# Design review: a minibinder against a Chryseolinea MarR regulator

The target was a MarR family transcriptional regulator from Chryseolinea. Its site was mostly helical, drawing on stretches near both ends of the chain along with neighbouring strands and loops.

Target sequence: MKIHKEFLETMLHRRSIPATPLRLRVLQCIFEYTEYFTAEQVARNLGRTEKVDSAHVSNILTQFNRSGLITRVEDEEVNMRRPGRKIKKYIWLHQYLRRISQRTSYVPIN

Starting binder, 82 residues: MSEEEKKEIRKLRNILEKALDLARDMLEHDIKPEYRKNLKEAIKVIKRTIKEIDEKGTFSSDLKKALPVAFRYINQAADELQ

Structure prediction before any mutation:
Amino acid sequence: MKIHKEFLETMLHRRSIPATPLRLRVLQCIFEYTEYFTAEQVARNLGRTEKVDSAHVSNILTQFNRSGLITRVEDEEVNMRRPGRKIKKYIWLHQYLRRISQRTSYVPIN
Amino acid sequence: MSEEEKKEIRKLRNILEKALDLARDMLEHDIKPEYRKNLKEAIKVIKRTIKEIDEKGTFSSDLKKALPVAFRYINQAADELQ
């Protein structure tokens, strides 16, 4: 595990989220993304070692978003099969901070 | 101040709140003293910036110079965990 388990548990506990094995695996997985991700992508990644329901992962990501661990991006993609349905995209806060530190509009110089 | 600048400041404020939470997560973890000191300084800068935004709709040039350092401190500590 690349990130210390105790740190992941601390992040969840501070937000009153139970540190279940699946939530810890989801949180560890999202640390590795340098770009936006979806529940389907995370579930597929975790599914390499055991079967994971993307709907369950989606619920976990919603919980993480409500707590401020990740940020949801407004998705304007239109699903022609299901008009009005939007694909939920998220970004890990550390990667977002890294990206904006390279922009003048978010990292004021003067 | 233009409407676009106001929108960017609101975006920044939301980012600052989340950066505070991340810095506090790391402070509760057992990290090296130099990262802990830098995180405490970053928290002070960010809290002051949020306060000035809430009170004045913008923030001082001193804080504009300090914010990049605060973000660097947070990113350095987070990199240590990866």

Every structure and outcome described here was computed, and none was measured in a laboratory.

The starting binder met the target mainly through its helices 1 and 3. A script chose the mutations, all in the binder, and each candidate was built on and compared with the best design so far, called the template.

## Helix 1 and the adjoining loop

The first candidate combined K18G and H29F. Binder K18 had rested against target L93, and binder H29 against target F7. This variant was predicted to engage the target far more strongly than the starting design did, and it became the template. Binder F29 spread across target E6, F7 and T10, while G18 only grazed the target and binder I15 reached target L93. Better aromatic packing, a closer approach of helix 1, or both may have contributed.

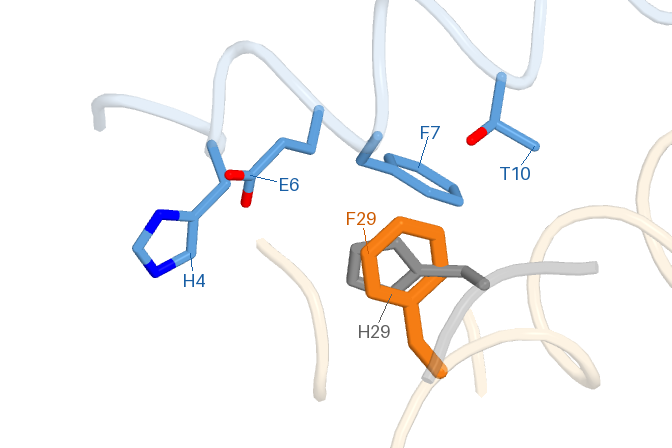
H29F beside target H4, E6, F7 and T10, with the old side chain gray, the new one orange and target residues blue. Each close-up shows one of several predicted models, with close polar atoms joined by dashes; the text counts only contacts that most of the models share.

## The charged contacts of helices 1 and 3

Next came N14S with D79E. Binder N14 had no lasting target contact, whereas D79 hydrogen-bonded to target H94 and formed a salt bridge with target R98. The target was predicted to find this binder an essentially unchanged partner, so the template stayed. Binder S14 remained free, and E79 kept the salt bridge without the hydrogen bond, suggesting that bond was dispensable.

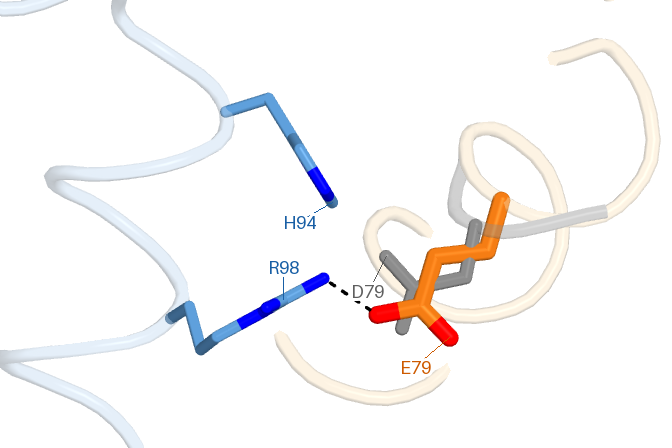
D79E with target H94 and R98.

D25G was paired with A78L. Binder D25 had touched target F7 and M11 and formed salt bridges with target R14 and R15; binder A78 lay against target H94. What the pair did to predicted binding was weaken it greatly. Binder G25 lost the salt bridges, although L78 reached target F7, F31, W92 and H94. Removing the charge and putting flexible glycine in a helix were plausible costs, but the leucine's effect could not be separated.

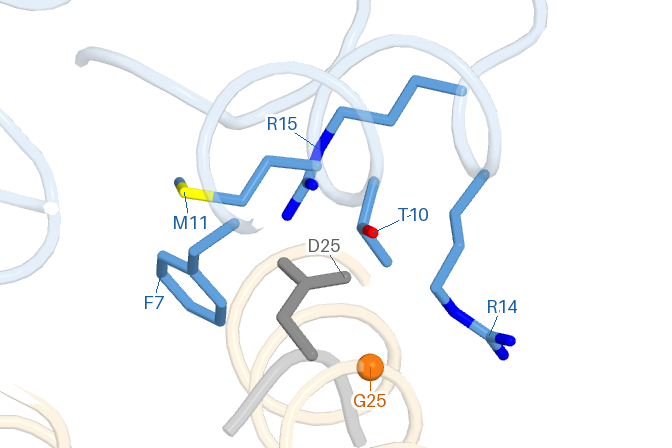
D25G with target F7, T10, M11, R14 and R15.

Another candidate carried D21E, L22M and F29L. The old residues had touched target R14, target L93 and H94, and target E6, F7 and T10, respectively. In the model, it engaged the target about as strongly as the template did, and it was not adopted. Binder E21 gained a salt bridge to target R14 as binder E28 lost its own, the methionine added target W92, and the leucine traded target T10 for I3. Gains and losses may have cancelled.

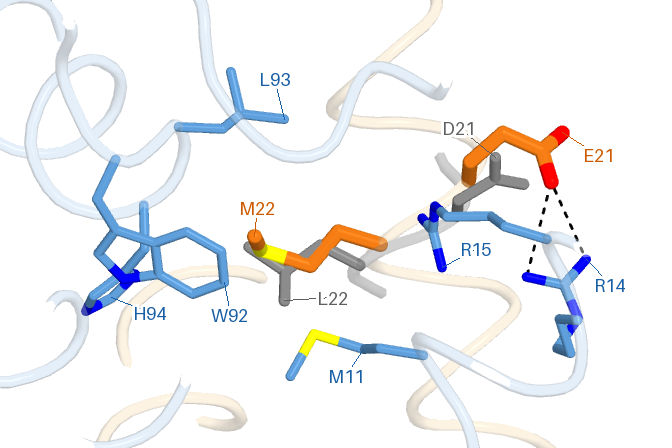
L22M and D21E among target R14, R15, W92, L93 and H94.

D79E was then tried alone, replacing the aspartate that bonded to target H94 and R98. The target was expected to find it much the same partner, and the template stood. Again the salt bridge survived and the hydrogen bond went, so either acid appeared adequate opposite target R98.

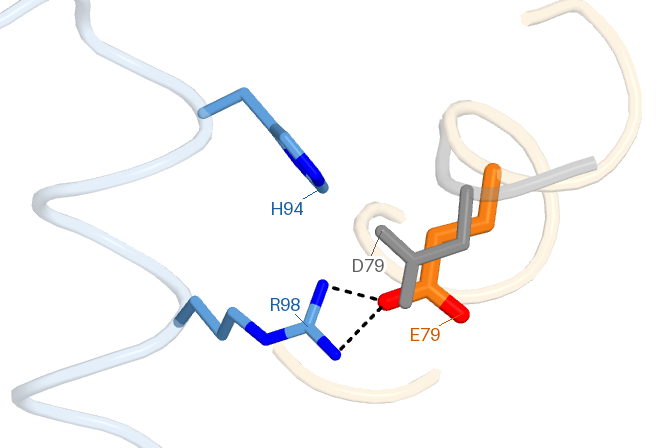
D79E beside target H94 and R98.

## The middle of helix 3 and the end of helix 1

N75L replaced an asparagine that lay against target H94, L97 and R98 and hydrogen-bonded to target S101. Its computed effect was to weaken binding greatly. Leucine kept the packing partners but could not form the hydrogen bond, which suggested that this position needed polar bonding as well as fit.

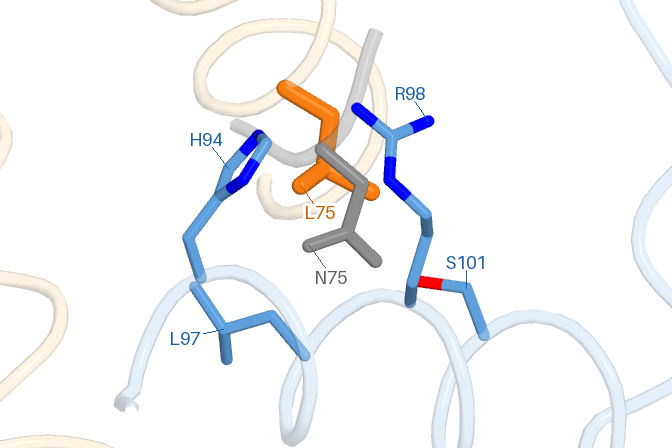
N75L with target H94, L97, R98 and S101.

R24A, D25E and N75Y came together. Binder R24 had leaned on target R14 and hydrogen-bonded to it through the backbone, D25 had paired with target R14 and R15, and N75 had bonded to target S101. The variant was predicted to engage the target less strongly than the template did. The alanine only brushed target R14, the glutamate kept a salt bridge to target R15 alone, and the tyrosine lost target L97 and S101. Any of these losses could have mattered.

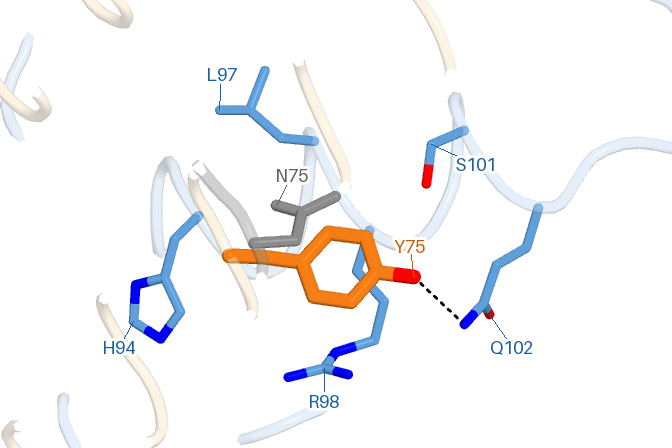
N75Y with target H94, L97, R98, S101 and Q102.

K11F and D25Q replaced a lysine that skimmed target Y96 and the aspartate facing target R14 and R15. The target was predicted to find this binder a far looser partner. No reliable bound arrangement emerged, leaving no contacts to inspect. Neutralizing the acid was a plausible cause, though K11F could have contributed.

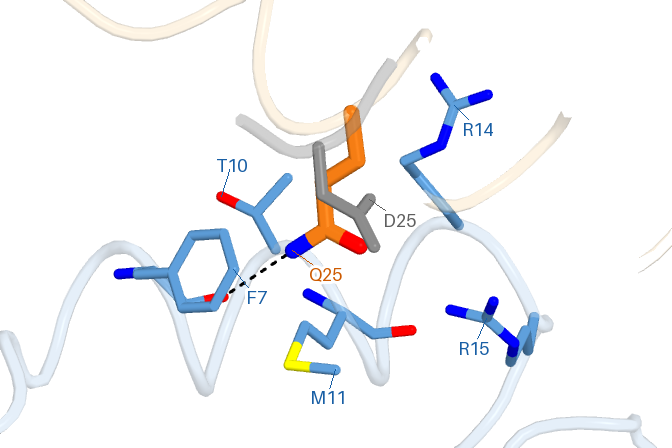
D25Q with target F7, T10, M11, R14 and R15.

N75H changed the asparagine bonded to target S101. What it did to predicted binding was leave it about as it was, and the template was retained. Histidine preserved that hydrogen bond and the contacts with target H94 and R98, while binder I74 picked up target L97. This supported the idea that a fairly compact hydrogen-bonding side chain suited the position.

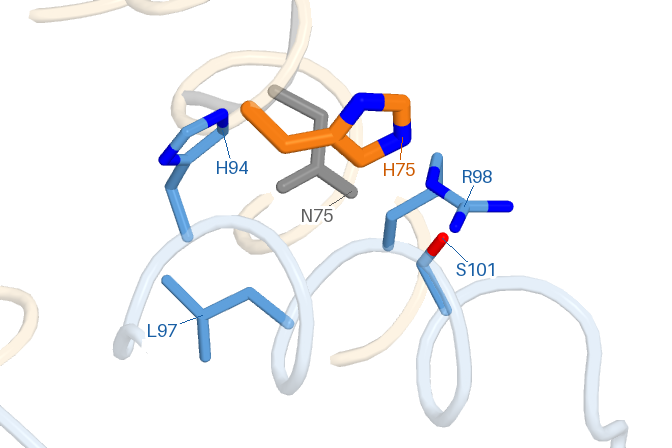
N75H with target H94, L97, R98 and S101.

## The edges and centre of the binding face

R24P and L81P replaced residues resting on target R14 and F7, respectively. The modelled variant engaged the target far less strongly than the template did. It could not be placed on the target with confidence. Proline lacks the backbone hydrogen that helices rely on, so either mutation may have distorted its helix.

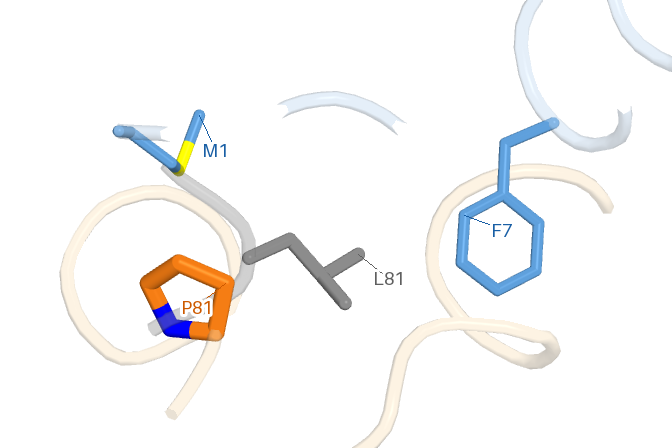
L81P with target M1 and F7.

L22Q came with R24Y. Binder L22 had sat against target L93 and H94, and binder R24 against target R14. With these mutations, the target was expected to find the binder a looser partner. The tyrosine preserved the arginine's contacts, while the glutamine exchanged packing for hydrogen bonds to target H94. Binder I15 and A19 also lost target L93 and L97, respectively. Reduced nonpolar packing was a likely cost, although neither mutation was isolated.

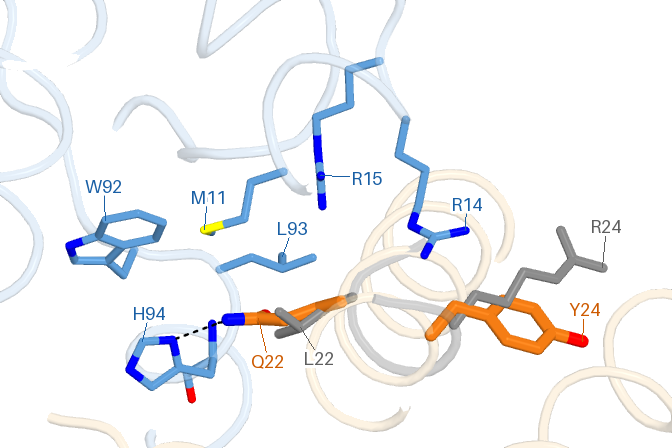
L22Q and R24Y among target R14, R15, W92, L93 and H94.

E8D, K11R and L81F were introduced together. Binder E8 had no consistent target contact, K11 lightly met target Y96, and L81 lay on target F7. Their predicted effect was to strengthen binding greatly, and this candidate became the template. Binder F81 kept target F7 and made a backbone hydrogen bond to target H4. Binder D8 grazed target I109, R11 grazed target T71, R72 and Y96, and binder L12 gained target V107. Aromatic pairing with target F7 may have helped, but no single mutation could be credited.

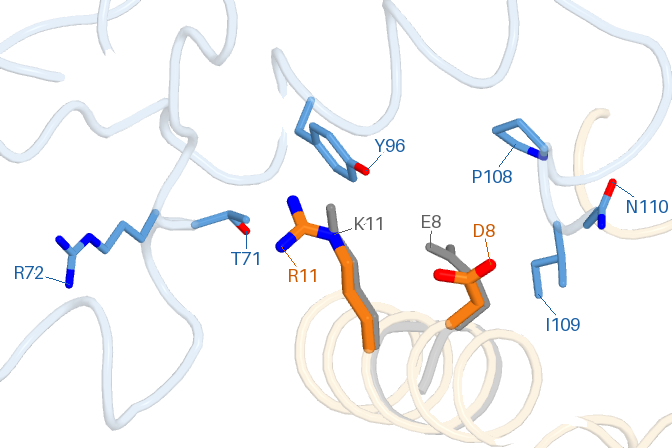
K11R and E8D near target T71, R72, Y96 and I109.

## Helix 3 opposite target H94

N75K replaced the asparagine, which in this template touched target H94, L97 and R98 and hydrogen-bonded to target H94 and S101. The variant was predicted to engage the target far less strongly than the template did. The model gave no dependable complex. A long, positive side chain may have been poorly suited to a spot beside target R98.

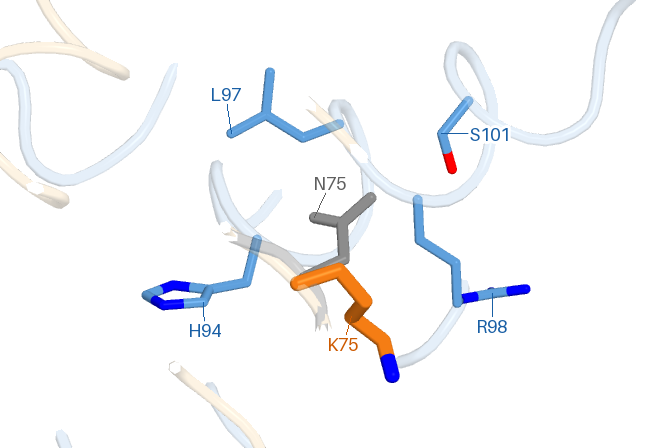
N75K with target H94, L97, R98 and S101.

M26F was combined with N75L, changing a methionine on target F7 and the same hydrogen-bonding asparagine. The target was predicted to find this a much looser partner. The phenylalanine still met target F7, while the leucine kept the packing and lost the hydrogen bonds. Since N75L alone had fared similarly on the earlier template, it probably sufficed to explain the decline.

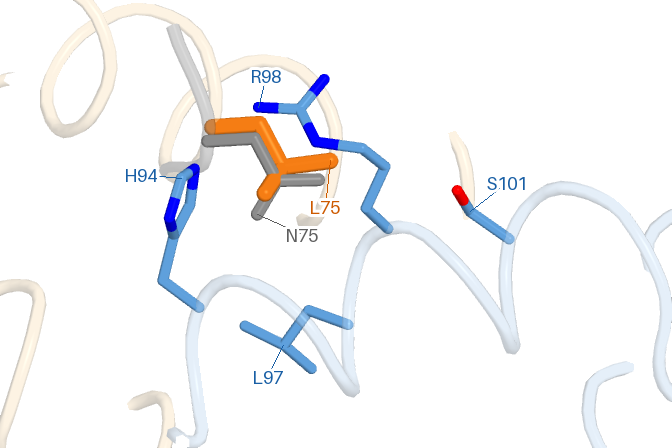
N75L beside target H94, L97, R98 and S101.

A78V enlarged the alanine lying against target H94. What it did to computed binding was strengthen it, and the candidate became the template. Valine kept the same neighbour, binder L22 shifted from target H94 to W92 and L93, and binder N75 gained a hydrogen bond to target H94. The modest added bulk may have improved the fit of the surrounding residues.

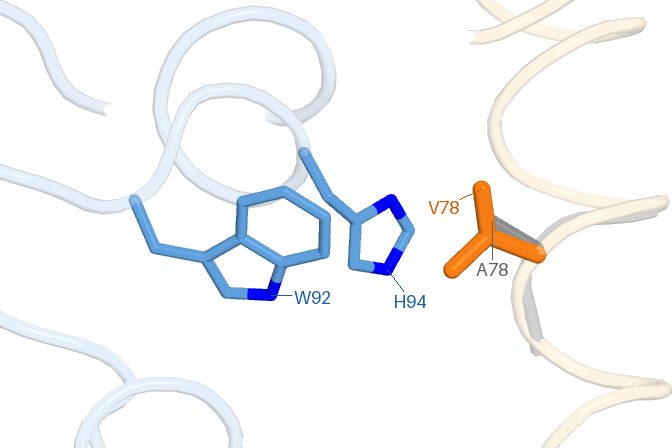
A78V with target W92 and H94.

## Around target F7, R14 and W92

D25E lengthened the acid that touched target M11 and paired with target R14 and R15. In the prediction, this variant engaged the target far less strongly than the template did. Glutamate lay along target T10, M11 and R14 but retained a salt bridge only to target R15. Charge alone was apparently insufficient, and aspartate's shorter reach probably positioned it better between the arginines.

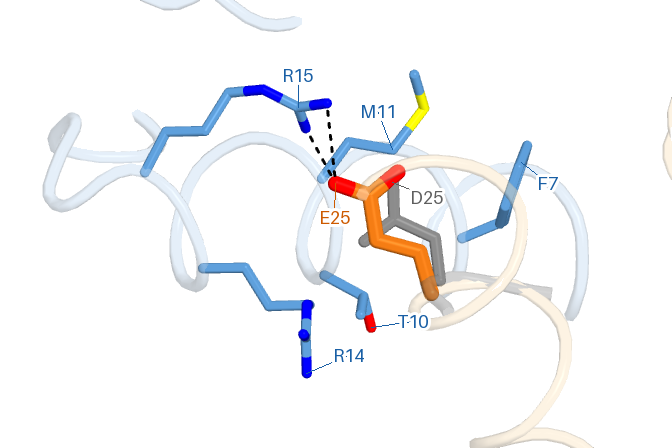
D25E with target F7, T10, M11, R14 and R15.

L22I was tried with F59R. Binder L22 had nestled against target W92 and L93, while binder F59, in a loop, had no persistent target contact. The target was expected to find this binder a far looser partner. Isoleucine lost target W92, and binder R24 lost its hydrogen bond to target R14, although the new arginine touched target I109 and bonded to its backbone. Isoleucine's branching may have fitted poorly, or losing the phenylalanine may have unsettled the binder's fold.

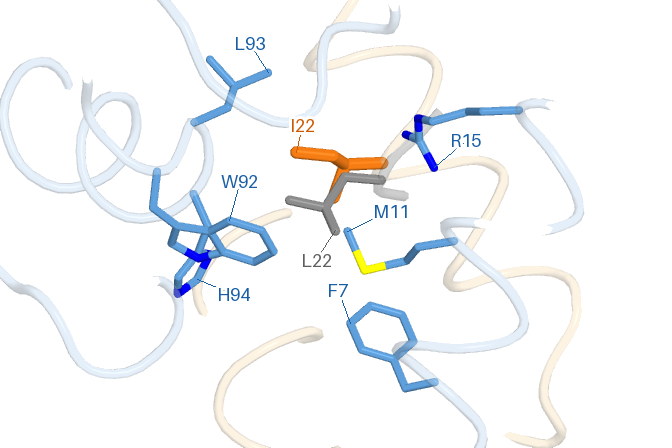
L22I with target F7, M11, R15, W92, L93 and H94.

F81Y added a hydroxyl to the ring resting on target F7. Its predicted effect was to leave binding about the same, so the template stayed. Tyrosine kept that contact, and binder N75 gained hydrogen bonds to the backbone of target H94 and R98 without evident benefit. Either ring seemed to serve.

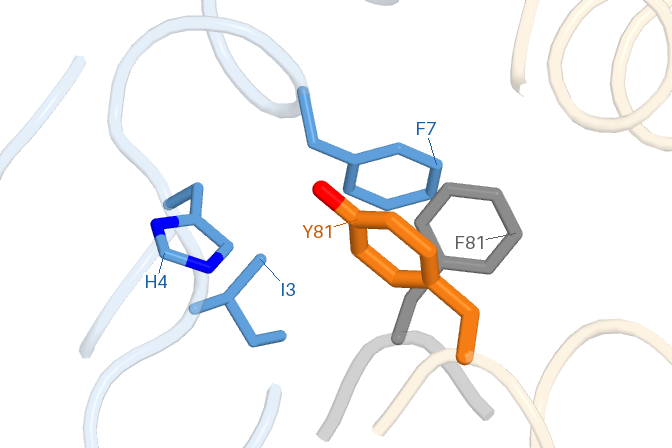
F81Y with target I3, H4 and F7.

## The whole interface

The best design was the template established by A78V, carrying E8D, K11R, K18G, H29F, A78V and L81F. It was predicted to bind far better than the start, with a confidently modelled interface.

Final sequence: MSEEEKKDIRRLRNILEGALDLARDMLEFDIKPEYRKNLKEAIKVIKRTIKEIDEKGTFSSDLKKALPVAFRYINQAVDEFQ

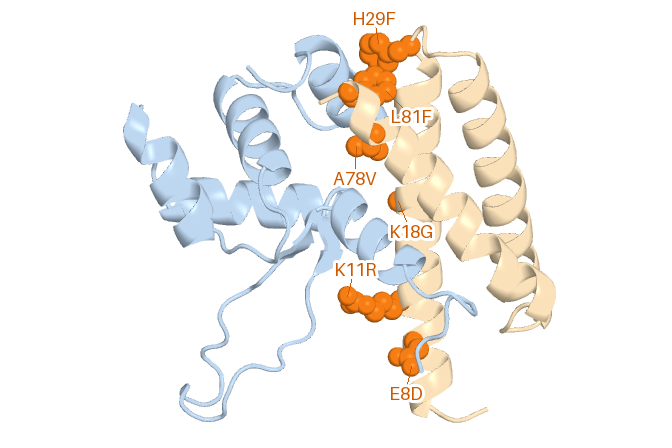
The final complex, with the target pale blue, the binder pale orange and side chains that differ from the start as orange spheres.

The predictions favored polar anchors at binder positions 25 and 75. Position 25 was best served by aspartate, paired with target R14 and R15; every candidate that replaced it fared worse, even with glutamate alone. Position 75 suited asparagine or histidine, able to hydrogen-bond near target H94 and S101. Leucine and lysine there were strongly disfavored, and tyrosine appeared only in a losing combination.

Around these anchors, the predictions favored well-fitted nonpolar side chains on the binder: valine at 78 against target H94, leucine at 22 against target W92 and L93, and aromatic rings at 29 and 81 against target F7. Only valine's benefit was isolated. The rings arrived with other mutations, and a candidate with methionine at 22 and leucine at 29 held level. Binder position 79 accepted either acid, and 81 accepted tyrosine. On the less certain evidence of combined mutations, the predictions argued against glutamine or isoleucine at binder position 22 and against proline in the contacting helices.